# An antibody fragment against a Burkholderia Lrp/AsnC regulator

A phenylalanine sits on a helix at the heart of this site, with a glutamate, an arginine and a lysine nearby. It belongs to an Lrp/AsnC family transcriptional regulator from Burkholderia, possibly just one domain of it. The binder was an antibody Fv, numbered sequentially along each chain. Every structure and outcome here came from a prediction, and none was measured in a lab.

Target: MKRLRDERYIQQDVAVVDPNKVGLPLTMLVLVQVERERVDLLDEFKRFLKSLPEVMQCYVVTGRADFVLMIAMRDIDHYEEFSTRVFRQHHNIRHFETMVVMSRVKVGLSLPIGCD

Starting design: VH: EVKLHQSGAELVNPGASVKISCKAPGYTFINNDIEWVKQRPGHGLEWIGEIDTDNGSTNYNEKFKDKATFTADTSSNTAYMQLSSLTSDDSAVYYCAKNPLQYWGQGTTVTVSS VL: DIELTQSPSSMYASLGERVTITCKASQDLSLSNNWFQQKPGKSPKTLIYHITWLKDGVPSRFSGSGSGQDYSLIISSLEFEDMGIYYCLQWFSTPFTFGGGTKLELK

A model of the two together, with the target as the first chain:
């Protein structure tokens, strides 16, 4: 274990928390399309998204969206408030689409190391 | 509540170096960026730069690129700033912060003796 | 670099008074404007982020407003504990920059 950390194979040790027990039972995926793709504007947008505590994960992706977010919410009213102050206000958001997670079929950070 | 804890005050000689630490709580960083800020009495605040503690990427304010060096140790959730070739102008309180500039450390006073 | 011009540089106000501190930016900041308070000998304490969002644990008498190049911090009814120095800051683009500060003292 110590050698794996010293060589940065293991980045961090984290606890997996039950979202229901901490009052954040809703998980949502949000697809975001940006208005402007200049490097400086994308850098600002990444910084903005990173500043949002409700955003658990944020990925730059290929395909029909530019970013995929995974967010945690208390309820639909919380999402409505969040969406209004975040997705509807940022100048570089052209379009967003939100999908509510109905069930977590497989969730984890495990990598398939050595699966041959 | 993110609580950033910085290393203690430093009294150092001109021309020396000092290394300031900034430790986040034992859980993962909320985001991976740590900001560093300088405050001198009567001179306001100056952003020194930032480090992405996940991949080590740095961005320095041009004014400080030859003065400050950032490192991070993800295993201990600690970021570091080294200040080199110290002069009296480097005497200040130095802060680390996250998200950006929403959660602040308690500050580290560096005093460069004359 | 984005310049922030904060006004006033200092002021005296009475308990219960409405206080407004302004910050003019050299360009539009989108949502990337924060306000923080610093009491003597203490570290900064964020009050407002994203122009209008009140930080958890900050009294509701604090509010922020603004758009484009003009931003304001408002204290609706000044309390004794509100003495200190108030700063605006921008994090729209690097280098991040700060206003010159507003020292708020009680009459």
């Amino acid at each position: 274990m110590k050698r794996l950390r010293d060589e940065r194979y293991i980045q961090q040790d984290v606890a997996v928390v039950d979202p229901n027990k901490v009052g954040l039972p809703l998980t949502m995926l949000v697809l975001v399309q940006v208005e402007r793709e200049r490097v400086d504007l994308l850098d600002e947008f990444k910084r903005f998204l990173k500043s949002l505590p409700e955003v658990m994960q944020c990925y730059v992706v290929t395909g029909r969206a530019d970013f995929v977010l995974m967010i945690a919410m208390r309820d639909i009213d919380h999402y409505e408030e969040f969406s209004t102050r975040v997705f509807r206000q940022h100048h570089n958001i052209r379009h967003f689409e939100t999908m509510v997670v109905m069930s977590r079929v497989k969730v984890g950070l495990s990598l398939p190391i050595g699966c041959d | 509540e993110v609580k950033l804890h910085q290393s203690g005050a430093e009294l150092v000689n001109p021309g020396a170096s000092v290394k300031i630490s900034c430790k986040a709580p034992g859980y993962t960083f909320i985001n991976n960026d740590i900001e560093w800020v300088k405050q001198r009495p009567g001179h306001g605040l100056e952003w020194i730069g930032e480090i992405d503690t996940d991949n080590g990427s740095t961005n320095y304010n041009e004014k400080f690129k030859d003065k400050a060096t950032f490192t991070a140790d993800t295993s201990s959730n600690t970021a570091y700033m080294q200040l080199s070739s110290l002069t009296s102008d480097d005497s200040a309180v130095y802060y680390c912060a996250k998200n950006p500039l929403q959660y602040w450390g308690q500050g580290t006073t560096v005093t460069v003796s004359s | 670099d984005i310049e922030l011009t904060q006004s006033p540089s200092s002021m005296y106000a009475s308990l219960g008074e409405r206080v407004t501190i302004t910050c003019k930016a050299s360009q539009d900041l989108s949502l990337s404007n924060n306000w923080f308070q610093q009491k003597p000998g203490k570290s900064p304490k964020t009050l407002i982020y994203h122009i209008t969002w009140l930080k958890d644990g900050v009294p509701s008498r604090f509010s922020g407003s603004g758009s484009g190049q003009d931003y304001s911090l408002i204290i609706s009814s000044l309390e004794f504990e509100d003495m200190g120095i108030y700063y605006c800051l921008q994090w729209f683009s690097t280098p991040f920059t700060f206003g010159g500060g507003t020292k708020l003292e009680l009459k």

At the outset, light-chain Leu31, His50 and Trp91 surrounded that phenylalanine, the target's Phe48, while heavy-chain Asp33 paired with target Lys50. Each mutant made one swap in the baseline, the best design up to that point.

## 1. Light-chain S93M

Bearing S93M, the binder was predicted to hold the target about as strongly as before. Ser93 in CDR-L3 had only grazed target Arg47. The longer methionine reached target Asp40, and light-chain Ser30 gained a hydrogen bond to target His91. A greasy side chain probably had little to offer a carboxylate, and the baseline stood.

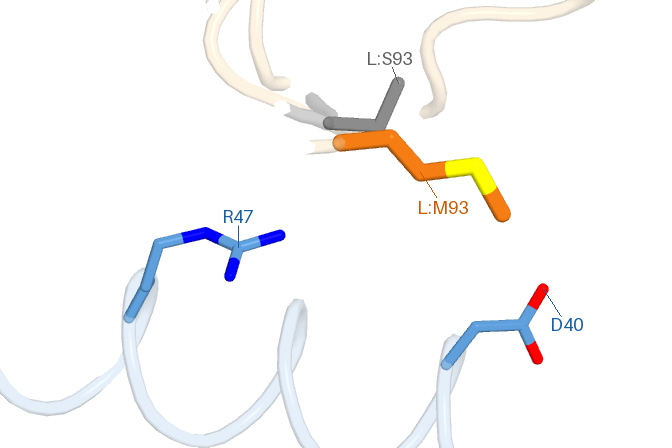
Light-chain S93M with target Asp40 and Arg47, showing the old side chain in gray, the new in orange and target residues in blue. Throughout, dashed lines are the polar contacts of just the one model drawn; the discussion ignores those that don't recur across predictions.

## 2. Light-chain F92D

Modelling F92D suggested poorer binding, and the swap was dropped. Phe92 in CDR-L3 had rested against target Glu44 and hydrogen-bonded through its backbone to target Arg47. Aspartate kept both contacts but replaced a broad ring with a negative charge beside the glutamate, so repulsion was a likely cost.

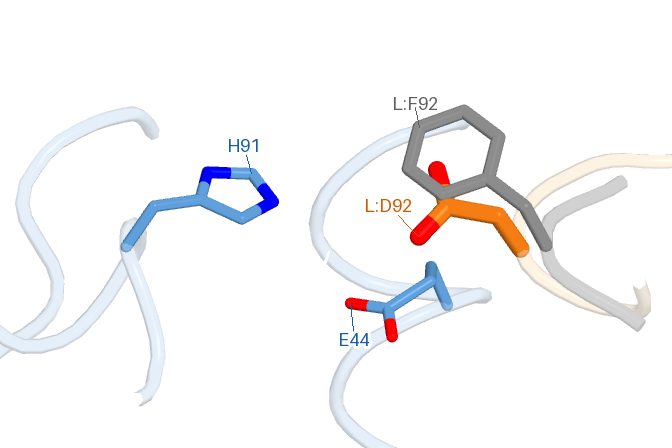
Light-chain F92D with target Glu44 and His91.

## 3. Heavy-chain N99Q

With N99Q, affinity looked likely to stay put. Asn99 in CDR-H3 had scarcely reached target Ser51, whereas glutamine, one carbon longer, settled against it. That small contact apparently added little, and asparagine stayed.

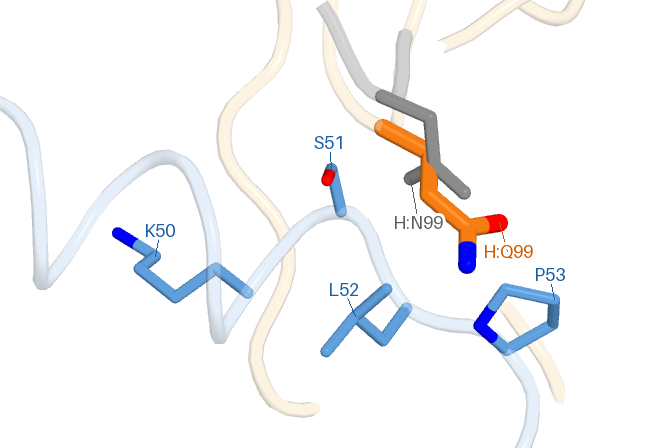
Heavy-chain N99Q with target Lys50, Ser51, Leu52 and Pro53.

## 4. Heavy-chain D33S

Carrying D33S, the binder was expected to bind with much the same strength. Asp33 in CDR-H1 had formed a salt bridge with target Lys50, which serine merely brushed. Heavy-chain Asn99 meanwhile closed on target Ser51. That may have compensated, or the bridge may have been worth little, as is common when charges must shed water to pair. The baseline kept aspartate.

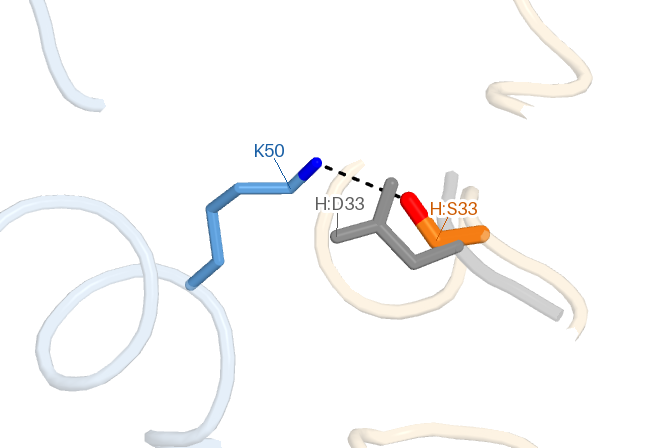
Heavy-chain D33S with target Lys50.

## 5. Heavy-chain I30F

The prediction for I30F suggested better binding. Ile30 in CDR-H1 had made no lasting contact, but phenylalanine reached target Pro53. Aromatic faces stack well on proline rings, which plausibly explained the gain. Heavy-chain Asn31 also came against target Lys50, and heavy-chain Asn99 nestled against target Ser51, hydrogen-bonding to its backbone. This mutant became the baseline.

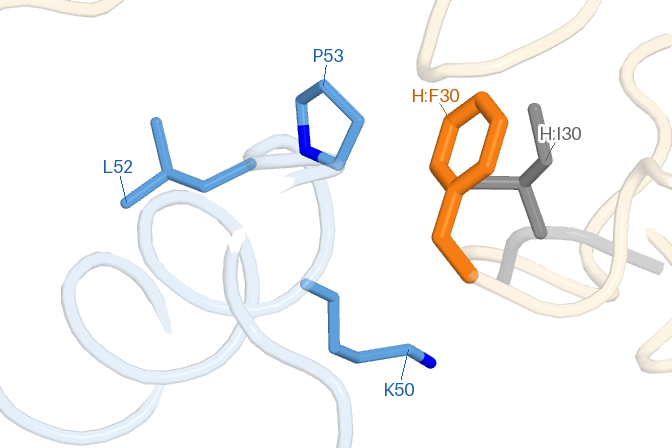
Heavy-chain I30F with target Lys50, Leu52 and Pro53.

## 6. Light-chain H50V

In the case of H50V, predicted affinity decreased. His50 in CDR-L2 had leaned on target Phe48 and hydrogen-bonded to target Ser51. Valine kept only the nonpolar contact, and the binder shifted. Heavy-chain Asp54 found a salt bridge with target Arg8, but heavy-chain Phe30 left target Pro53. The histidine had perhaps helped set the docking angle, and it was retained.

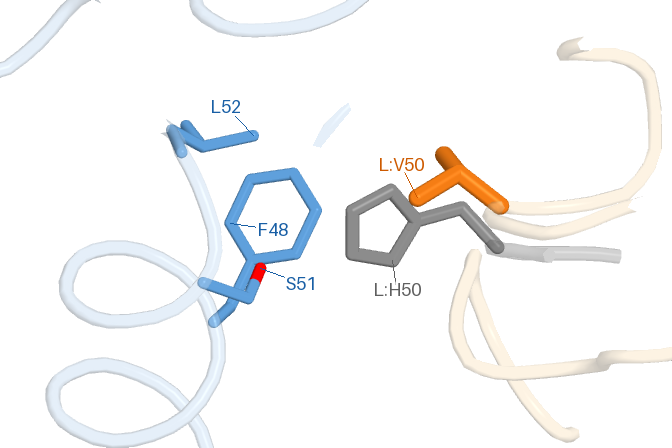
Light-chain H50V with target Phe48, Ser51 and Leu52.

## 7. Light-chain S30D

Bearing S30D, the binder had roughly unchanged strength in the model. Ser30 in CDR-L1 had lain against target Glu44. Aspartate contacted target His90 and His91 and hydrogen-bonded to the latter's backbone, but it also brought a like charge near Glu44. The effects may have cancelled, and the swap was not adopted.

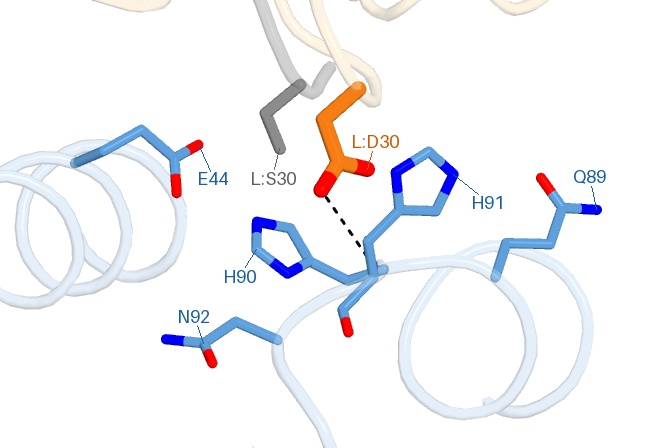
Light-chain S30D with target Glu44, Gln89, His90, His91 and Asn92.

## 8. Light-chain S32Q

Modelling S32Q pointed to weaker binding. Ser32 in CDR-L1 had hydrogen-bonded to target Glu44, and glutamine kept that bond while pressing against the same residue. New hydrogen bonds appeared between the heavy chain and target Gln11 and Gln12, but light-chain Phe92 lost target Leu41. The extra bulk may have crowded the helix, so serine stayed.

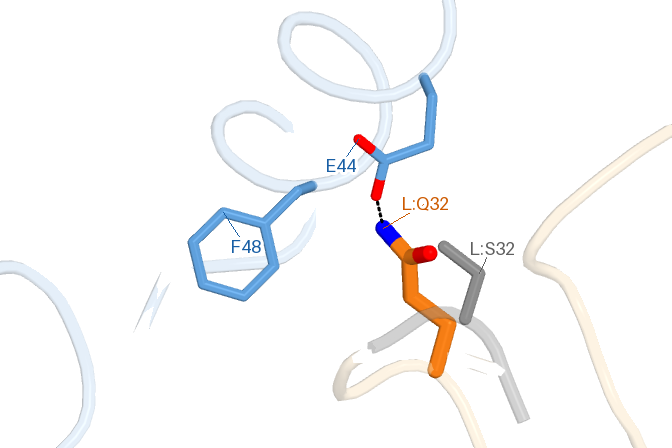
Light-chain S32Q with target Glu44 and Phe48.

## 9. Light-chain S30T

With S30T, affinity was expected to fall. Threonine touched target His91 where serine had touched target Glu44. Its branch close to the backbone might have suited CDR-L1 poorly, though the contacts gave no clear explanation. The baseline was unchanged.

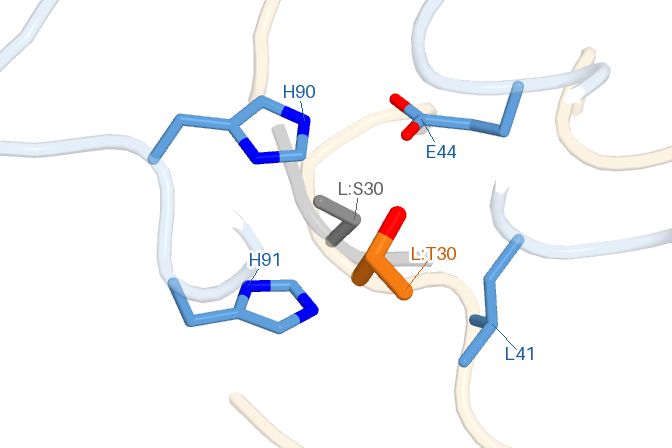
Light-chain S30T with target Leu41, Glu44, His90 and His91.

## 10. Heavy-chain N99Y

Carrying N99Y, the binder was predicted to bind less strongly, and the mutant was set aside. Tyrosine traded asparagine's hydrogen bond with the backbone of target Ser51 for one with that of Arg47, and lay against Lys50 and Ser51. Heavy-chain Phe30 lost target Pro53, and light-chain Phe92 lost target Leu41. Glutamine had been tolerated here, so the ring was perhaps too bulky.

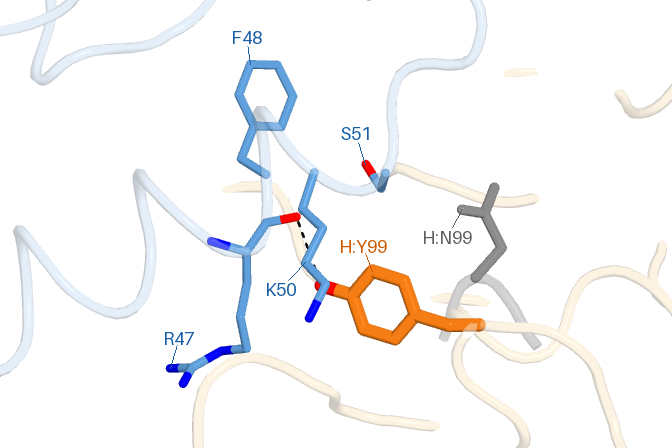
Heavy-chain N99Y with target Arg47, Phe48, Lys50 and Ser51.

## 11. Heavy-chain F29N

The calculation for F29N suggested stronger binding, making this the new baseline. Neither residue touched the target consistently, so contacts could not account for the result. This CDR-H1 position usually points into the antibody, and changing it may have let the loop carrying heavy-chain Phe30 settle differently.

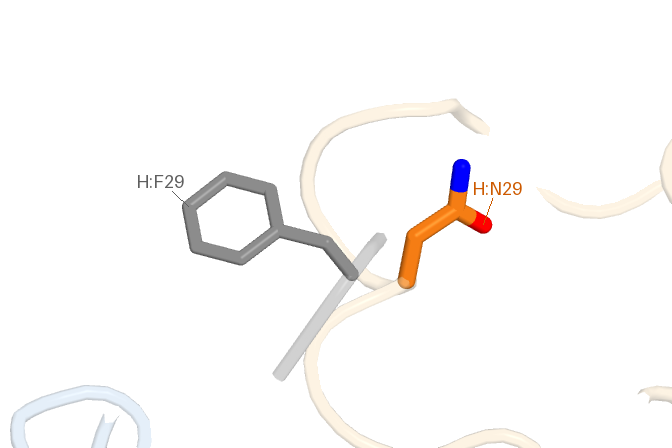
Heavy-chain F29N, with no target residue near enough to draw.

## 12. Light-chain S32G

In the case of S32G, predicted affinity increased, and the swap was carried forward. Glycine replaced serine's hydrogen bond to target Glu44 with one from its backbone. Light-chain Ser30 also bonded to Glu44, and heavy-chain Glu50 formed a salt bridge with target Arg47. Some contacts went, including the bond from light-chain His50 to target Ser51. Removing the side chain probably let CDR-L1 fit more closely around the glutamate.

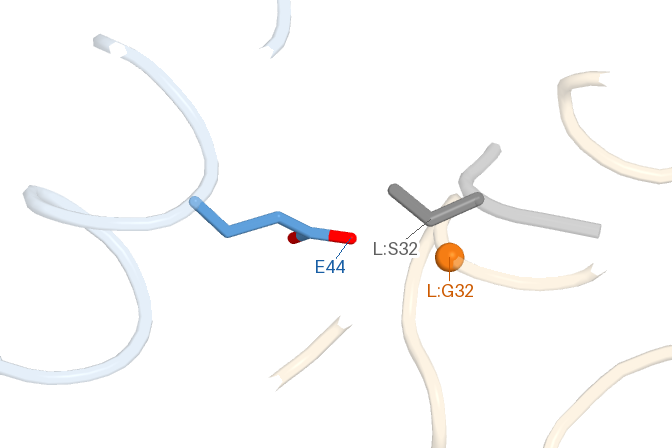
Light-chain S32G with target Glu44.

## 13. Light-chain W91Y

Bearing W91Y, the binder was expected to bind less tightly. Trp91 in CDR-L3 had spanned target Glu44, Arg47 and Phe48, but tyrosine made only a backbone hydrogen bond to Arg47. Heavy-chain Glu50 lost its salt bridge, and light-chain Gly32 its bond to Glu44. The smaller ring apparently could not cover this helix face, and tryptophan remained.

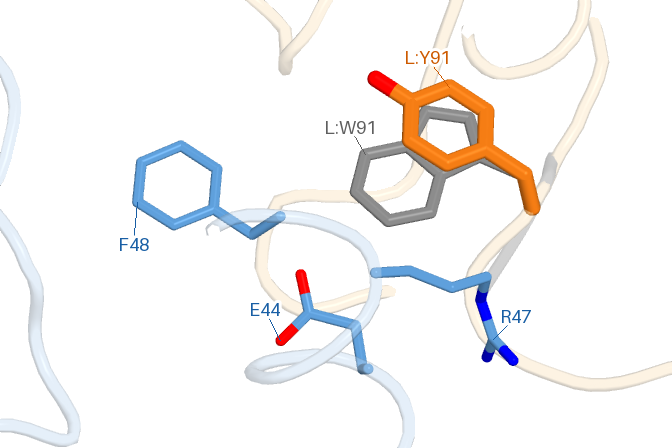
Light-chain W91Y with target Glu44, Arg47 and Phe48.

## 14. Heavy-chain D33E

Modelling D33E suggested poorer binding, although the salt bridge to target Lys50 survived. Heavy-chain Asn29 gained contacts with target Pro53 and Val55, while heavy-chain Phe30 came away from target Ser51 and Leu52. Since serine had been tolerated on an earlier baseline, the likely problem was extra length displacing CDR-H1. Aspartate was kept.

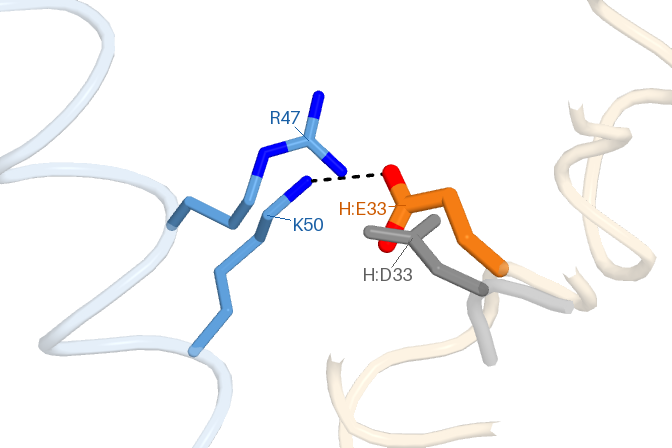
Heavy-chain D33E with target Arg47 and Lys50.

## 15. Light-chain S30M

With S30M, computed affinity stayed about level. Serine had by now been hydrogen-bonding to target Glu44 and His91, and methionine instead lay against both and against Leu41. Heavy-chain Glu50 lost its bridge to target Arg47, whereas light-chain Trp91 and Phe92 gained backbone bonds to it. The exchange seemed even, and the baseline held.

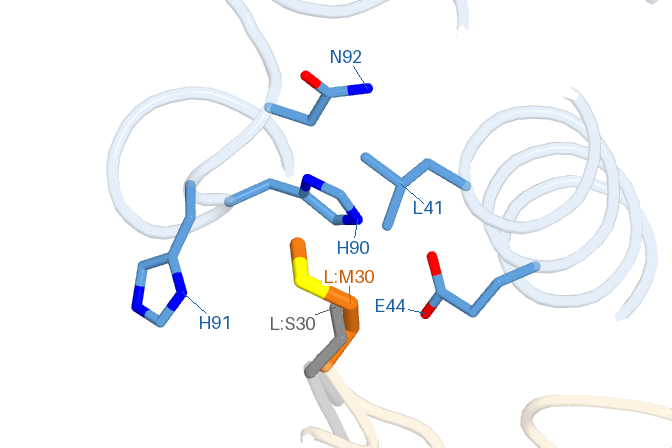
Light-chain S30M with target Leu41, Glu44, His90, His91 and Asn92.

## 16. Light-chain S30R

Carrying S30R, the binder was predicted to bind far less strongly, and the swap was discarded. Arginine still touched target His91 but gave up both of serine's hydrogen bonds, and its charge landed near target Arg36 and Arg38. Heavy-chain Phe30 lost target Ser51 and Leu52, and heavy-chain Glu50 lost its salt bridge. Long, neutral methionine had been tolerated, so repulsion was the likelier cause than length.

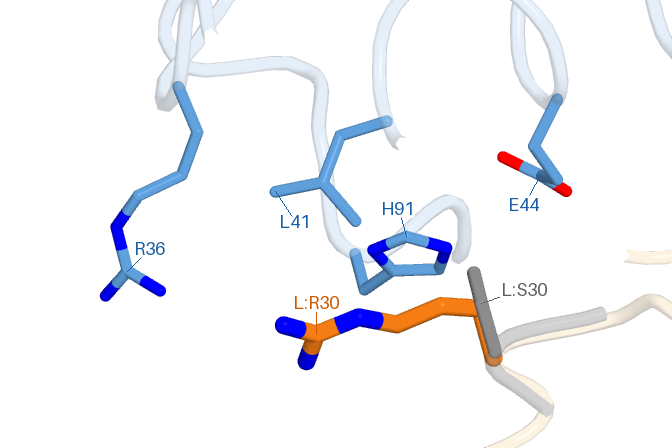
Light-chain S30R with target Arg36, Leu41, Glu44 and His91.

## 17. Light-chain G32Q

The prediction for G32Q suggested much poorer binding. In place of glycine's backbone bond, glutamine made its own hydrogen bond to target Glu44 and pressed on Glu44 and Phe48. Heavy-chain Phe30 again lost target Ser51 and Leu52, and heavy-chain Glu50 parted from target Arg47. Glycine stayed. The model had preferred it to serine, and serine to glutamine, consistent with a tight space.

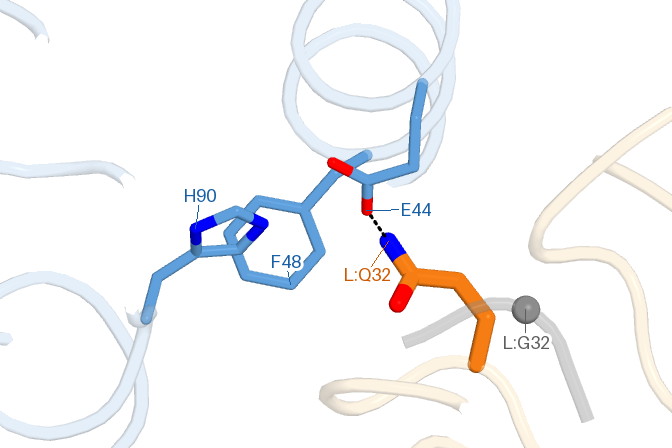
Light-chain G32Q with target Glu44, Phe48 and His90.

## What this target wants

The best design combined heavy-chain F29N+I30F with light-chain S32G. It was predicted to bind far better than the start, with a confidently modelled interface.

Final design: VH: EVKLHQSGAELVNPGASVKISCKAPGYTNFNNDIEWVKQRPGHGLEWIGEIDTDNGSTNYNEKFKDKATFTADTSSNTAYMQLSSLTSDDSAVYYCAKNPLQYWGQGTTVTVSS VL: DIELTQSPSSMYASLGERVTITCKASQDLSLGNNWFQQKPGKSPKTLIYHITWLKDGVPSRFSGSGSGQDYSLIISSLEFEDMGIYYCLQWFSTPFTFGGGTKLELK

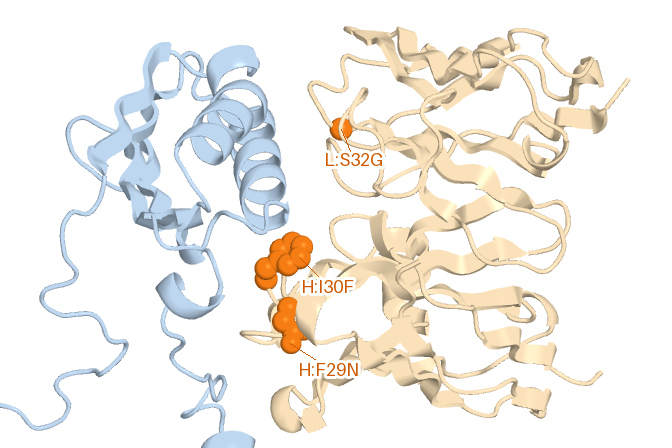
The whole final complex, with the target in pale blue, the binder in pale orange and side chains differing from the start as orange spheres.

The predictions favored broad aromatic cover for the target's helix. Light-chain Trp91 spanned target Glu44, Arg47 and Phe48, and light-chain Phe92 covered Asp40, Leu41 and Glu44. Light-chain Leu31, His50 and Trp53 also enclosed target Phe48, while light-chain Phe96 lay on Arg47. On the heavy chain, a ring at position 30 suited target Ser51, Leu52 and Pro53, with asparagine favored at 29 for unclear reasons.

Polar contacts seemed to need compact residues. Glycine at light-chain 32 offered its backbone to target Glu44, and serine at light-chain 30 linked Glu44 and His91, though aspartate and methionine did about as well. Heavy-chain 99 accepted either amide beside target Ser51. Heavy-chain Glu50 and Asp33 paired with target Arg47 and Lys50, but each bridge was lost in some mutant without a net predicted penalty.

The predictions argued against extra bulk at light-chain 32, a ring at heavy-chain 99, a longer acid at heavy-chain 33, and smaller residues at light-chain 50 and 91. They also disfavored an acid at light-chain 92, beside target Glu44, and threonine or especially arginine at light-chain 30, within reach of the target's own arginines.